# Fitting an antibody to mouse prolactin-inducible protein homolog

How can one binder suit both β-strands bearing aromatic and aliphatic side chains and loops rich in polar groups? Nonpolar surfaces need a close fit, while polar groups that give up water need new hydrogen-bond partners. This site on the mouse prolactin-inducible protein homolog poses both problems to an antibody Fv.

Target sequence: QDDENVRKPLLIEIDVPSTAQENQEITVQVTVETQYRECMVIKAYLVSNEPMEGAFNYVQTRCLCNDHPIRFFWDIIITRTVTFATVIDIVREKNICPNDMAVVPITANRYYTYNTVRMN

Starting binder: VH: QVQLVQSGAEVKKPGSSVKVSCKASGYTIIFYLTHWVRQAPGQGLEWMGEILLILKTEDYNQRFKGRVTITADESTSTAYMELSSLRSEDTAVYYCARGPKDGNNYPEIWGQGTLVTVSS VL: DIVMTQTPLSLSVTPGQPASISCRSSQSLLDDEGNNNLHWYLQKPGQSPQLLIYEASNRASGVPDRFSGSGSGTDFTLKISRVEAEDVGVYYCMQSLLIPYTFGQGTKLEIK

A model of the two together, with the target as the first chain:
């Protein structure tokens, strides 16, 4: 009950297939939304210990406000079963949000999880 | 079966170093936090630090003033804790522990512990 | 450092009776997502600690439903509805909100 009115800095939905065929290109989609009334600068990226192919090896930096969600996309070509981490950092960075009006939560300023795509 | 198996008991002289190993099986160590926690005889638990390999992050309890180094080797699935400049008050059981799957930060699965005795 | 204070430090309980352990933190353990970063562990004699309750109120896998956790902010309680012989050991609360993570001093539970 004590946390019923807490506004979450990040609400995250990850859409990635659990399986793929050899040489199939799959898309990792991450939808990020905030319940904060203030904006935040977020950095989104994928990390893996295994070589991956495709358009995925870049950091995306956006201004997240509560007026609509932001979607991030990365493309991976599946040549083997792979496991990767999806990371969202809330950071202090100038010139991303209008007038540099953004906050960084004291806690809960990093989200990460991992997903596996099995090659069939 | 998720399991953490630690190296055997050690007896050390003051001023020396000890390196305790923690072999992980049943999971991929790079995607989970590994914590180190110690317990002096008859006393409570003291958190020493943590490592998360996939993000290349390490965090330490500053009470150890840089005497602790936590590392891990993915190829052998083994985490290590090295404590230098040993003192008699460093006599303790040293535990490694794995965090939960979803990237939360509390110790979940514990190794069996390693007794380190520091005496002249 | 966040100080974690447990009471009582020792309990002696007749089998089948309830037990209650309090944990108080020197500052709120609520994070910006509304989660309480307070966890409970049991260390049975001669064993490693084992997780009982995470985030104040969630039972870890395999933990019997006679264990329950409650509380928020700075004041937390672990309850055992009916103590069994296998519950003997030292109970610790732990905060994971701010580094360094810290434990309470422990509560020893014995069967009388």
């Amino acid at each position: 009950q004590d946390d019923e009115n807490v506004r979450k800095p990040l609400l995250i939905e990850i859409d990635v297939p659990s399986t793929a065929q050899e040489n199939q290109e799959i898309t990792v989609q991450v939808t990020v939304e905030t319940q904060y009334r203030e904006c935040m600068v977020i950095k989104a990226y994928l990390v893996s210990n295994e070589p991956m192919e495709g358009a995925f090896n870049y950091v995306q930096t956006r201004c997240l406000c509560n007026d609509h969600p932001i979607r991030f996309f990365w493309d991976i070509i599946i040549t083997r079963t792979v496991t990767f981490a999806t990371v969202i950092d809330i950071v202090r960075e100038k010139n991303i949000c209008p007038n540099d009006m953004a906050v960084v939560p004291i806690t809960a300023n990093r989200y990460y999880t991992y997903n596996t795509v099995r090659m069939n | 079966q998720v399991q953490l198996v630690q190296s055997g008991a050690e007896v050390k002289k003051p001023g020396s170093s000890v390196k305790v190993s923690c072999k992980a099986s049943g999971y991929t160590i790079i995607f989970y936090l590994t914590h180190w926690v110690r317990q002096a005889p008859g006393q409570g638990l003291e958190w020493m630090g943590e490592i998360l390999l996939i993000l290349k992050t390490e965090d330490y309890n500053q009470r150890f003033k840089g005497r602790v180094t936590i590392t891990a080797d993915e190829s052998t699935s083994t985490a290590y804790m090295e404590l230098s400049s040993l003192r008699s008050e460093d006599t303790a059981v040293y535990y490694c522990a794995r965090g939960p799957k979803d990237g939360n930060n509390y110790p979940e699965i514990w190794g069996q512990g390693t007794l380190v005795t520091v005496s002249s | 450092d966040i100080v974690m204070t447990q009471t009582p430090l020792s309990l002696s309980v007749t089998p089948g009776q309830p037990a209650s352990i309090s944990c108080r933190s020197s500052q709120s353990l609520l994070d910006d997502e509304g989660n309480n970063n307070l966890h409970w562990y049991l260390q049975k004699p001669g064993q490693s600690p084992q997780l009982l309750i995470y985030e104040a109120s969630n039972r870890a896998s395999g933990v019997p439903d006679r264990f329950s956790g409650s509380g928020s902010g700075t004041d937390f309680t672990l309850k055992i509805s009916r103590v069994e012989a296998e519950d003997v050991g030292v109970y610790y609360c732990m905060q994971s909100l701010l580094i360094p993570y810290t434990f309470g001093q422990g509560t020893k539970l014995e069967i009388k």

Binder residues are marked HC (heavy chain) or LC (light chain), and numbering runs sequentially along each chain. All structures and binding effects here are computed, and none has been tested by experiment.

## HC p.Gly103Ser

HC Gly103, in CDR-H3, only grazes target Tyr112. True or false: serine here weakens predicted binding?

False: modelled binding becomes slightly stronger, and this mutant is now the running best. The serine rests against target Tyr112 and hydrogen-bonds to its backbone, while HC Asp102 gains hydrogen bonds to target Tyr112 and Thr113. Serine is less flexible than glycine and may steady the loop along this strand.

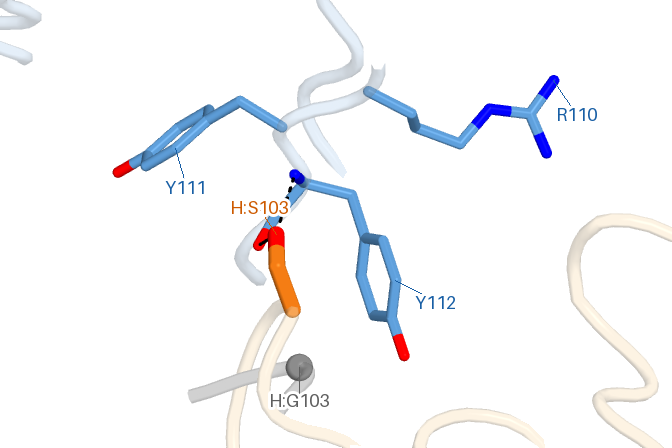
HC p.Gly103Ser beside target Arg110, Tyr111 and Tyr112, with the old residue gray, the new one orange and the target blue. The close-ups each come from a single predicted structure, whose polar contacts are dashed; only those that persist from model to model count as bonds in the text.

## HC p.Ile30Val

HC Ile30, in CDR-H1, lies against target Asn49. Is it true, as my colleague thinks, that the valine mutant binds more poorly in the model?

No, it is predicted to bind more strongly, and the mutation is kept. Valine touches the same asparagine, so the contacts do not explain the gain.

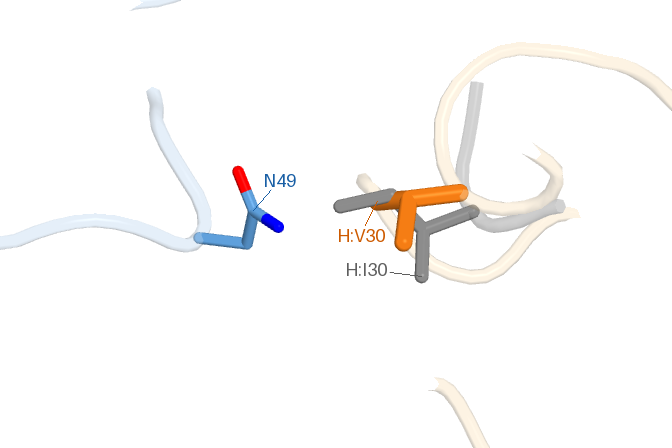
HC p.Ile30Val beside target Asn49.

## LC p.Glu33Tyr

LC Glu33, in CDR-L1, contacts target Pro9 and Ala108. Would tyrosine strengthen the binder's grip?

No, predicted binding stays roughly where it is, and glutamate remains. Tyrosine keeps both contacts, reaches target Lys8 and Leu10, and hydrogen-bonds to the latter's backbone. The added contacts may only repay the cost of holding a large side chain in place.

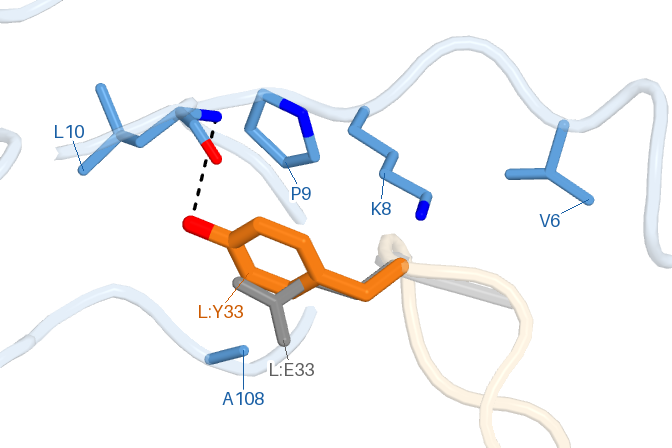
LC p.Glu33Tyr among target Lys8, Pro9, Leu10 and Ala108.

## HC p.Leu52Val

HC Leu52, in CDR-H2, leans on target Tyr112. True or false: valine makes this a weaker binder?

True: predicted binding is far weaker, so leucine stays. The mutant cannot be placed reliably on the target, leaving no contacts to interpret. Valine is one carbon shorter and may fail to reach the tyrosine.

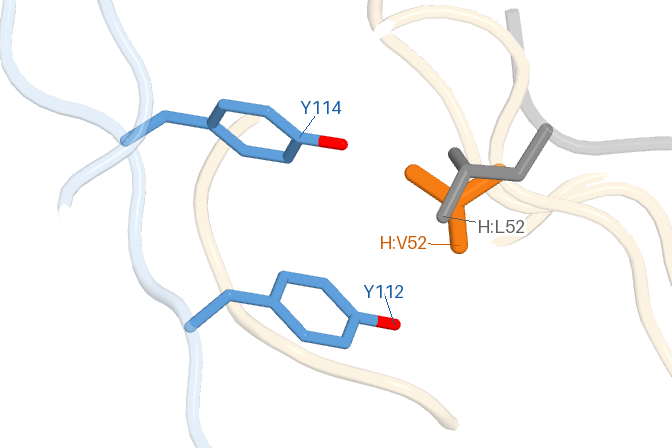
HC p.Leu52Val with target Tyr112 and Tyr114.

## HC p.Asp102Glu + LC p.Asp31Asn

HC Asp102 hydrogen-bonds to target Thr113 and, through its backbone, to Tyr112; LC Asp31 just brushes target Thr107. My colleague expects poorer binding with glutamate and asparagine in their respective places. Do you agree?

Computed binding is comparable, and neither mutation is kept. Glutamate retains only the bond to target Thr113, and asparagine skims target Thr107 and Ala108. Elsewhere, HC Phe31 gains a hydrogen bond to target Tyr114 as HC Tyr32 loses one, so the changes may cancel.

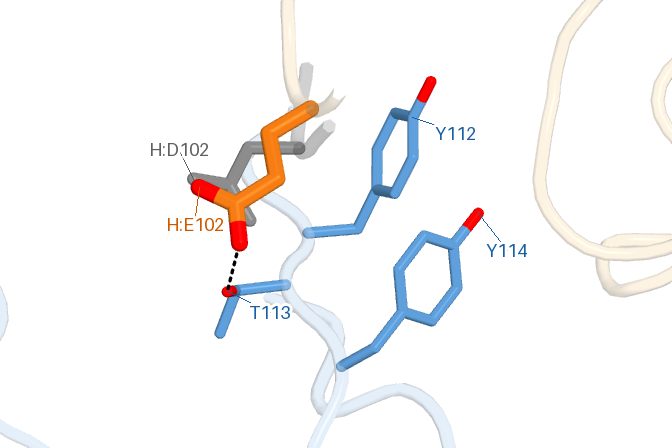
HC p.Asp102Glu beside target Tyr112, Thr113 and Tyr114.

## HC p.Leu52Ile

HC Leu52 still rests on target Tyr112. Would its isomer isoleucine tighten the grip?

No, it weakens the predicted grip and is dropped. Isoleucine still meets the tyrosine and new contacts appear elsewhere, but HC Leu55 leaves target Arg110, and LC Asp32 loses target Pro105 and Ile106. Both isoleucine and valine branch next to the backbone, which suggests that this shape fits poorly here.

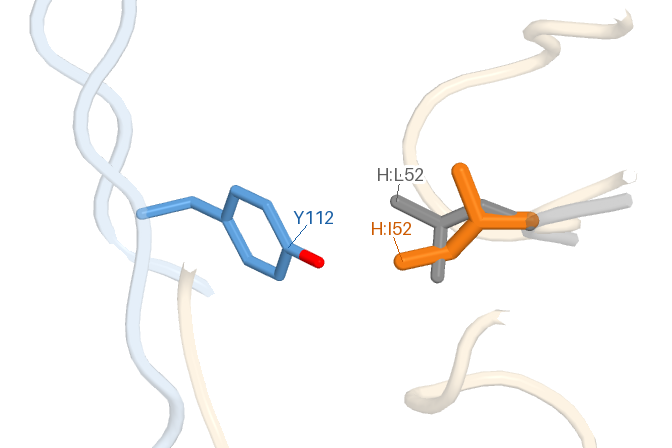
HC p.Leu52Ile beside target Tyr112.

## HC p.Lys101Phe

HC Lys101, in CDR-H3, lies against target Tyr114. True or false: phenylalanine here weakens binding?

True: modelled binding falls sharply, and the running best stands. No dependable arrangement of the complex emerges. Two aromatic rings can pair well, but there may be no room for a rigid ring where lysine can bend aside.

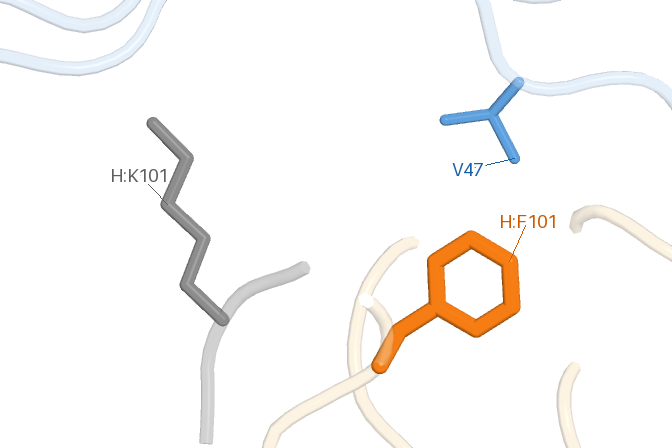
HC p.Lys101Phe near target Val47, with the previous binder laid onto the new pose.

## HC p.Lys101Gly

Glycine removes the HC Lys101 side chain that meets target Tyr114. Is it true, as my colleague suspects, that this mutant binds more poorly?

No, predicted binding is slightly stronger, making it the running best. Glycine hardly contacts the tyrosine. Taken with the phenylalanine result, this suggests that the contact is dispensable and that less bulk suits the position.

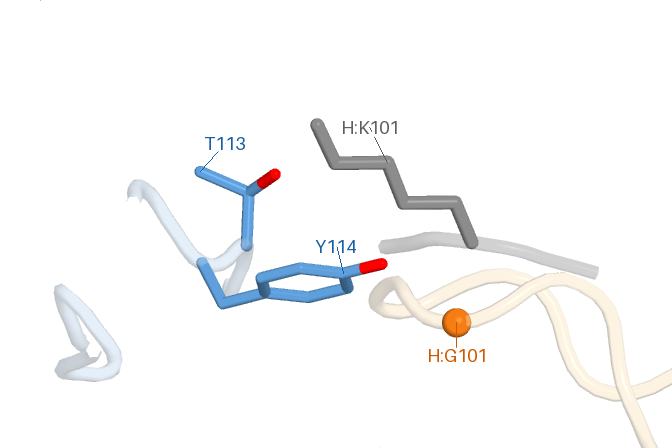
HC p.Lys101Gly beside target Thr113 and Tyr114.

## LC p.Asp31Asn + LC p.Glu33Asp

LC Asp31 grazes target Thr107, while LC Glu33 touches target Pro9 and Ala108. Would asparagine at the first and aspartate at the second strengthen the grip?

Yes, predicted binding strengthens, and both are carried forward. Asparagine only skims target Thr107 and Ala108, and the aspartate's backbone hydrogen-bonds to target Lys8. The shorter acid may let the loop settle better, although neither mutation is tested alone.

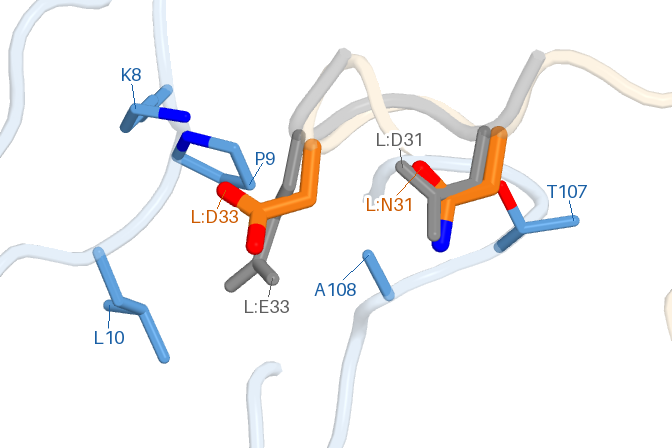
LC p.Asp31Asn + LC p.Glu33Asp among target Lys8, Pro9, Thr107 and Ala108.

## HC p.Asp102Glu

HC Asp102 now touches target Thr113, with its backbone bonded to target Tyr112. True or false: glutamate alone makes the binder weaker?

False; computed binding barely shifts, and aspartate stays. Glutamate adds a hydrogen bond to target Thr113 and reaches Tyr114, but HC Ser103 loses its packing against target Tyr111 and Tyr112. One residue's gain seems to come at its neighbour's expense.

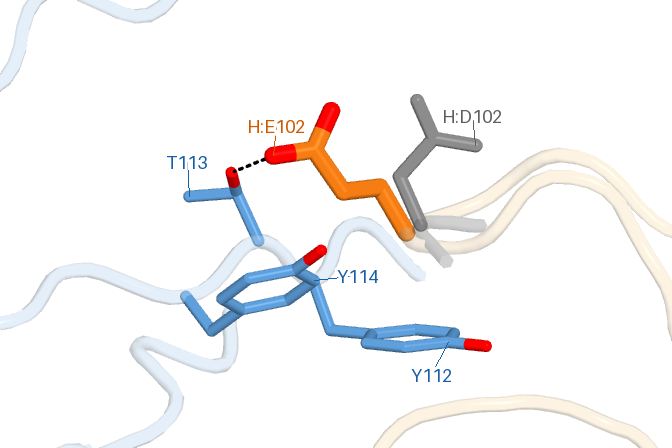
HC p.Asp102Glu with target Tyr112, Thr113 and Tyr114.

## HC p.Leu33Met + LC p.Asn35Tyr

HC Leu33 scarcely reaches target Tyr112, and LC Asn35 brushes target Asp2. My colleague thinks that methionine and tyrosine, respectively, will weaken binding. What is your opinion?

The prediction is slightly stronger binding, and this mutant becomes the running best. Methionine makes no lasting target contact, tyrosine lies against target Gln1 and Asp2, and HC Leu55 regains target Val87. The ring may offer the target's N-terminus a resting surface, but the paired mutations cannot be credited separately.

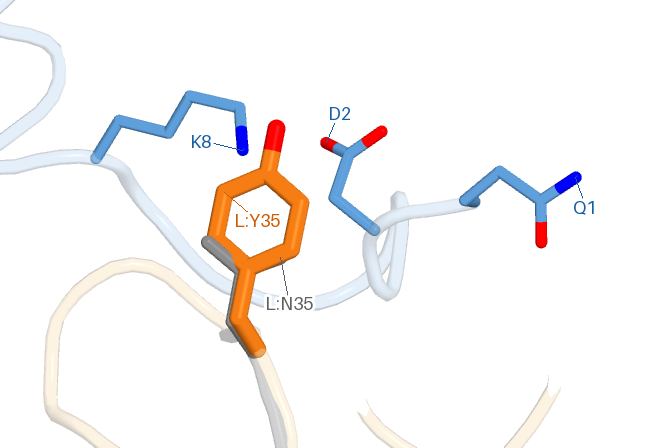
LC p.Asn35Tyr beside target Gln1, Asp2 and Lys8.

## HC p.Asp102Glu, revisited

HC Asp102 still touches target Thr113 and bonds to Tyr112. Would glutamate strengthen the grip in this new background?

No, it weakens the modelled grip and is set aside. The backbone bond survives, but the threonine contact goes, as does a backbone bond between LC Gly34 and target Asp3. The longer side chain seems to shift other contacts, at a cost that depends on the surrounding sequence.

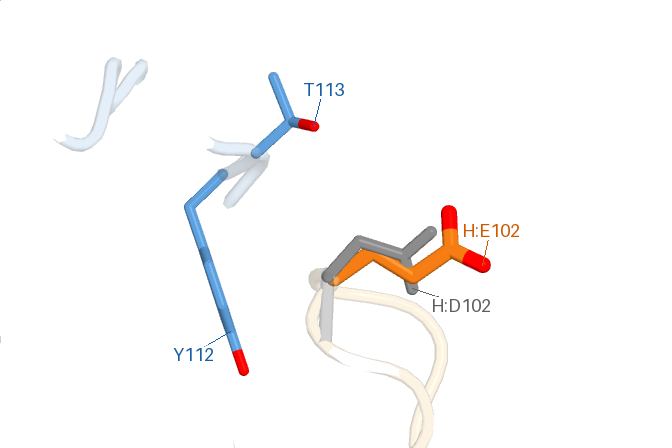
HC p.Asp102Glu beside target Tyr112 and Thr113.

## HC p.Ile54Tyr

HC Ile54, in CDR-H2, nestles against target Val47, Ser48 and Asn49. True or false: tyrosine makes the binder weaker?

True: it is predicted to be much weaker, so isoleucine remains. The model finds no trustworthy placement for this mutant. The ring is plausibly too large for the space that isoleucine fills.

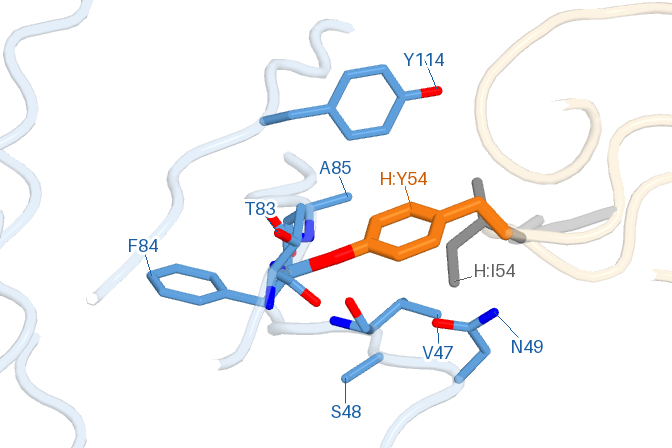
HC p.Ile54Tyr among target Val47, Ser48, Asn49 and Tyr114.

## LC p.Asp32Trp

LC Asp32 touches target Pro105 and hydrogen-bonds to target Ile106 and Thr107. Is my colleague right that the tryptophan mutant binds more poorly?

Yes, predicted binding is far poorer, and the mutation is discarded. Tryptophan touches more residues, including target Pro9, Tyr36 and Ile90, but loses most of aspartate's hydrogen bonds. Across the interface, HC Phe31 leaves target Phe84 and Ala85. Extra surface apparently cannot replace a well-matched polar network.

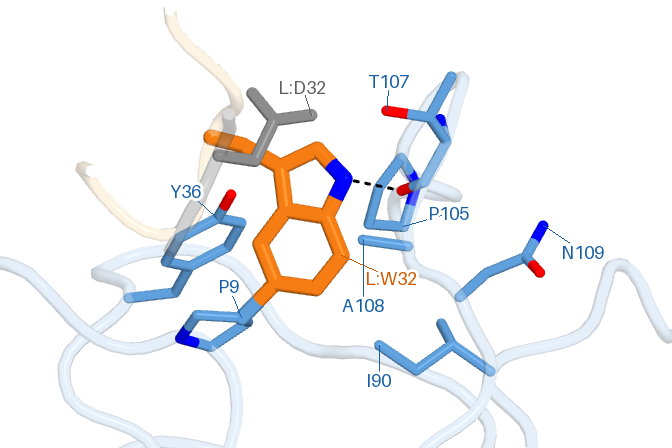
LC p.Asp32Trp among target Pro9, Tyr36, Ile90, Pro105 and Thr107.

## LC p.Asn31Trp

LC Asn31 makes only glancing contact with target Thr107 and Ala108. Would tryptophan strengthen the grip?

No, the computed grip weakens greatly, and asparagine stays. Tryptophan presses against target Thr107 and hydrogen-bonds to it, but HC Tyr32 loses target Tyr114 and HC Phe31 loses target Ala85. Other heavy-chain contacts appear, suggesting that the bulk tilts the whole binder into a poorer fit.

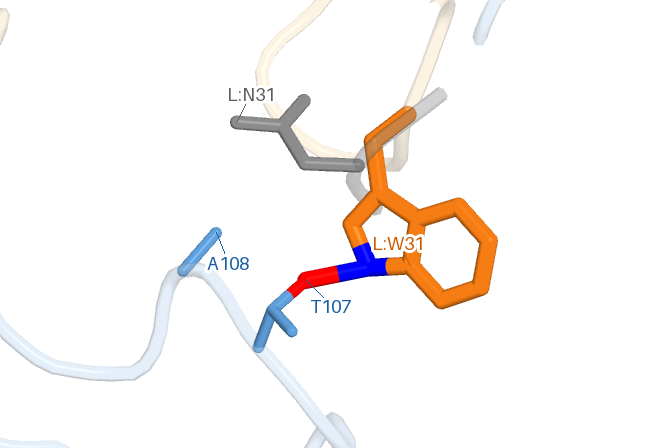
LC p.Asn31Trp beside target Thr107 and Ala108.

## The resulting binder

The best design carries HC p.Ile30Val + p.Leu33Met + p.Lys101Gly + p.Gly103Ser and LC p.Asp31Asn + p.Glu33Asp + p.Asn35Tyr. It is predicted to bind far better than the starting binder, and its interface is modelled with confidence.

Final sequence: VH: QVQLVQSGAEVKKPGSSVKVSCKASGYTIVFYMTHWVRQAPGQGLEWMGEILLILKTEDYNQRFKGRVTITADESTSTAYMELSSLRSEDTAVYYCARGPGDSNNYPEIWGQGTLVTVSS VL: DIVMTQTPLSLSVTPGQPASISCRSSQSLLNDDGYNNLHWYLQKPGQSPQLLIYEASNRASGVPDRFSGSGSGTDFTLKISRVEAEDVGVYYCMQSLLIPYTFGQGTKLEIK

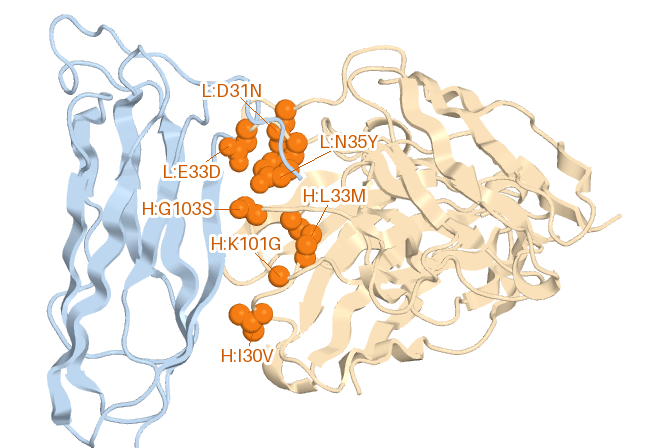
The final complex, with the target pale blue, the binder pale orange and the mutated side chains as orange spheres.

## What this target wants

On the strands, the predictions favor closely fitted nonpolar and aromatic side chains: HC Phe31 and Tyr32 at target Tyr114, HC Leu52 and Leu55 at target Tyr112, and HC Ile54 at target Val47. They prefer valine at HC 30 and small residues in CDR-H3, where HC Gly101 adds no bulk and HC Asp102 and Ser103 hydrogen-bond to target Tyr112.

On the loops, they favor short polar residues, with LC Asp32 bonding to target Ile106 and Thr107 and the backbone of LC Asp33 to target Lys8. Less certainly, they favor the ring of LC Tyr35 at the target's N-terminus.

They argue against β-branching at HC 52, a longer acid at HC 102, and large rings at HC 54, HC 101, LC 31 and LC 32. In these models, an added contact is worth little if it unsettles the rest of the interface.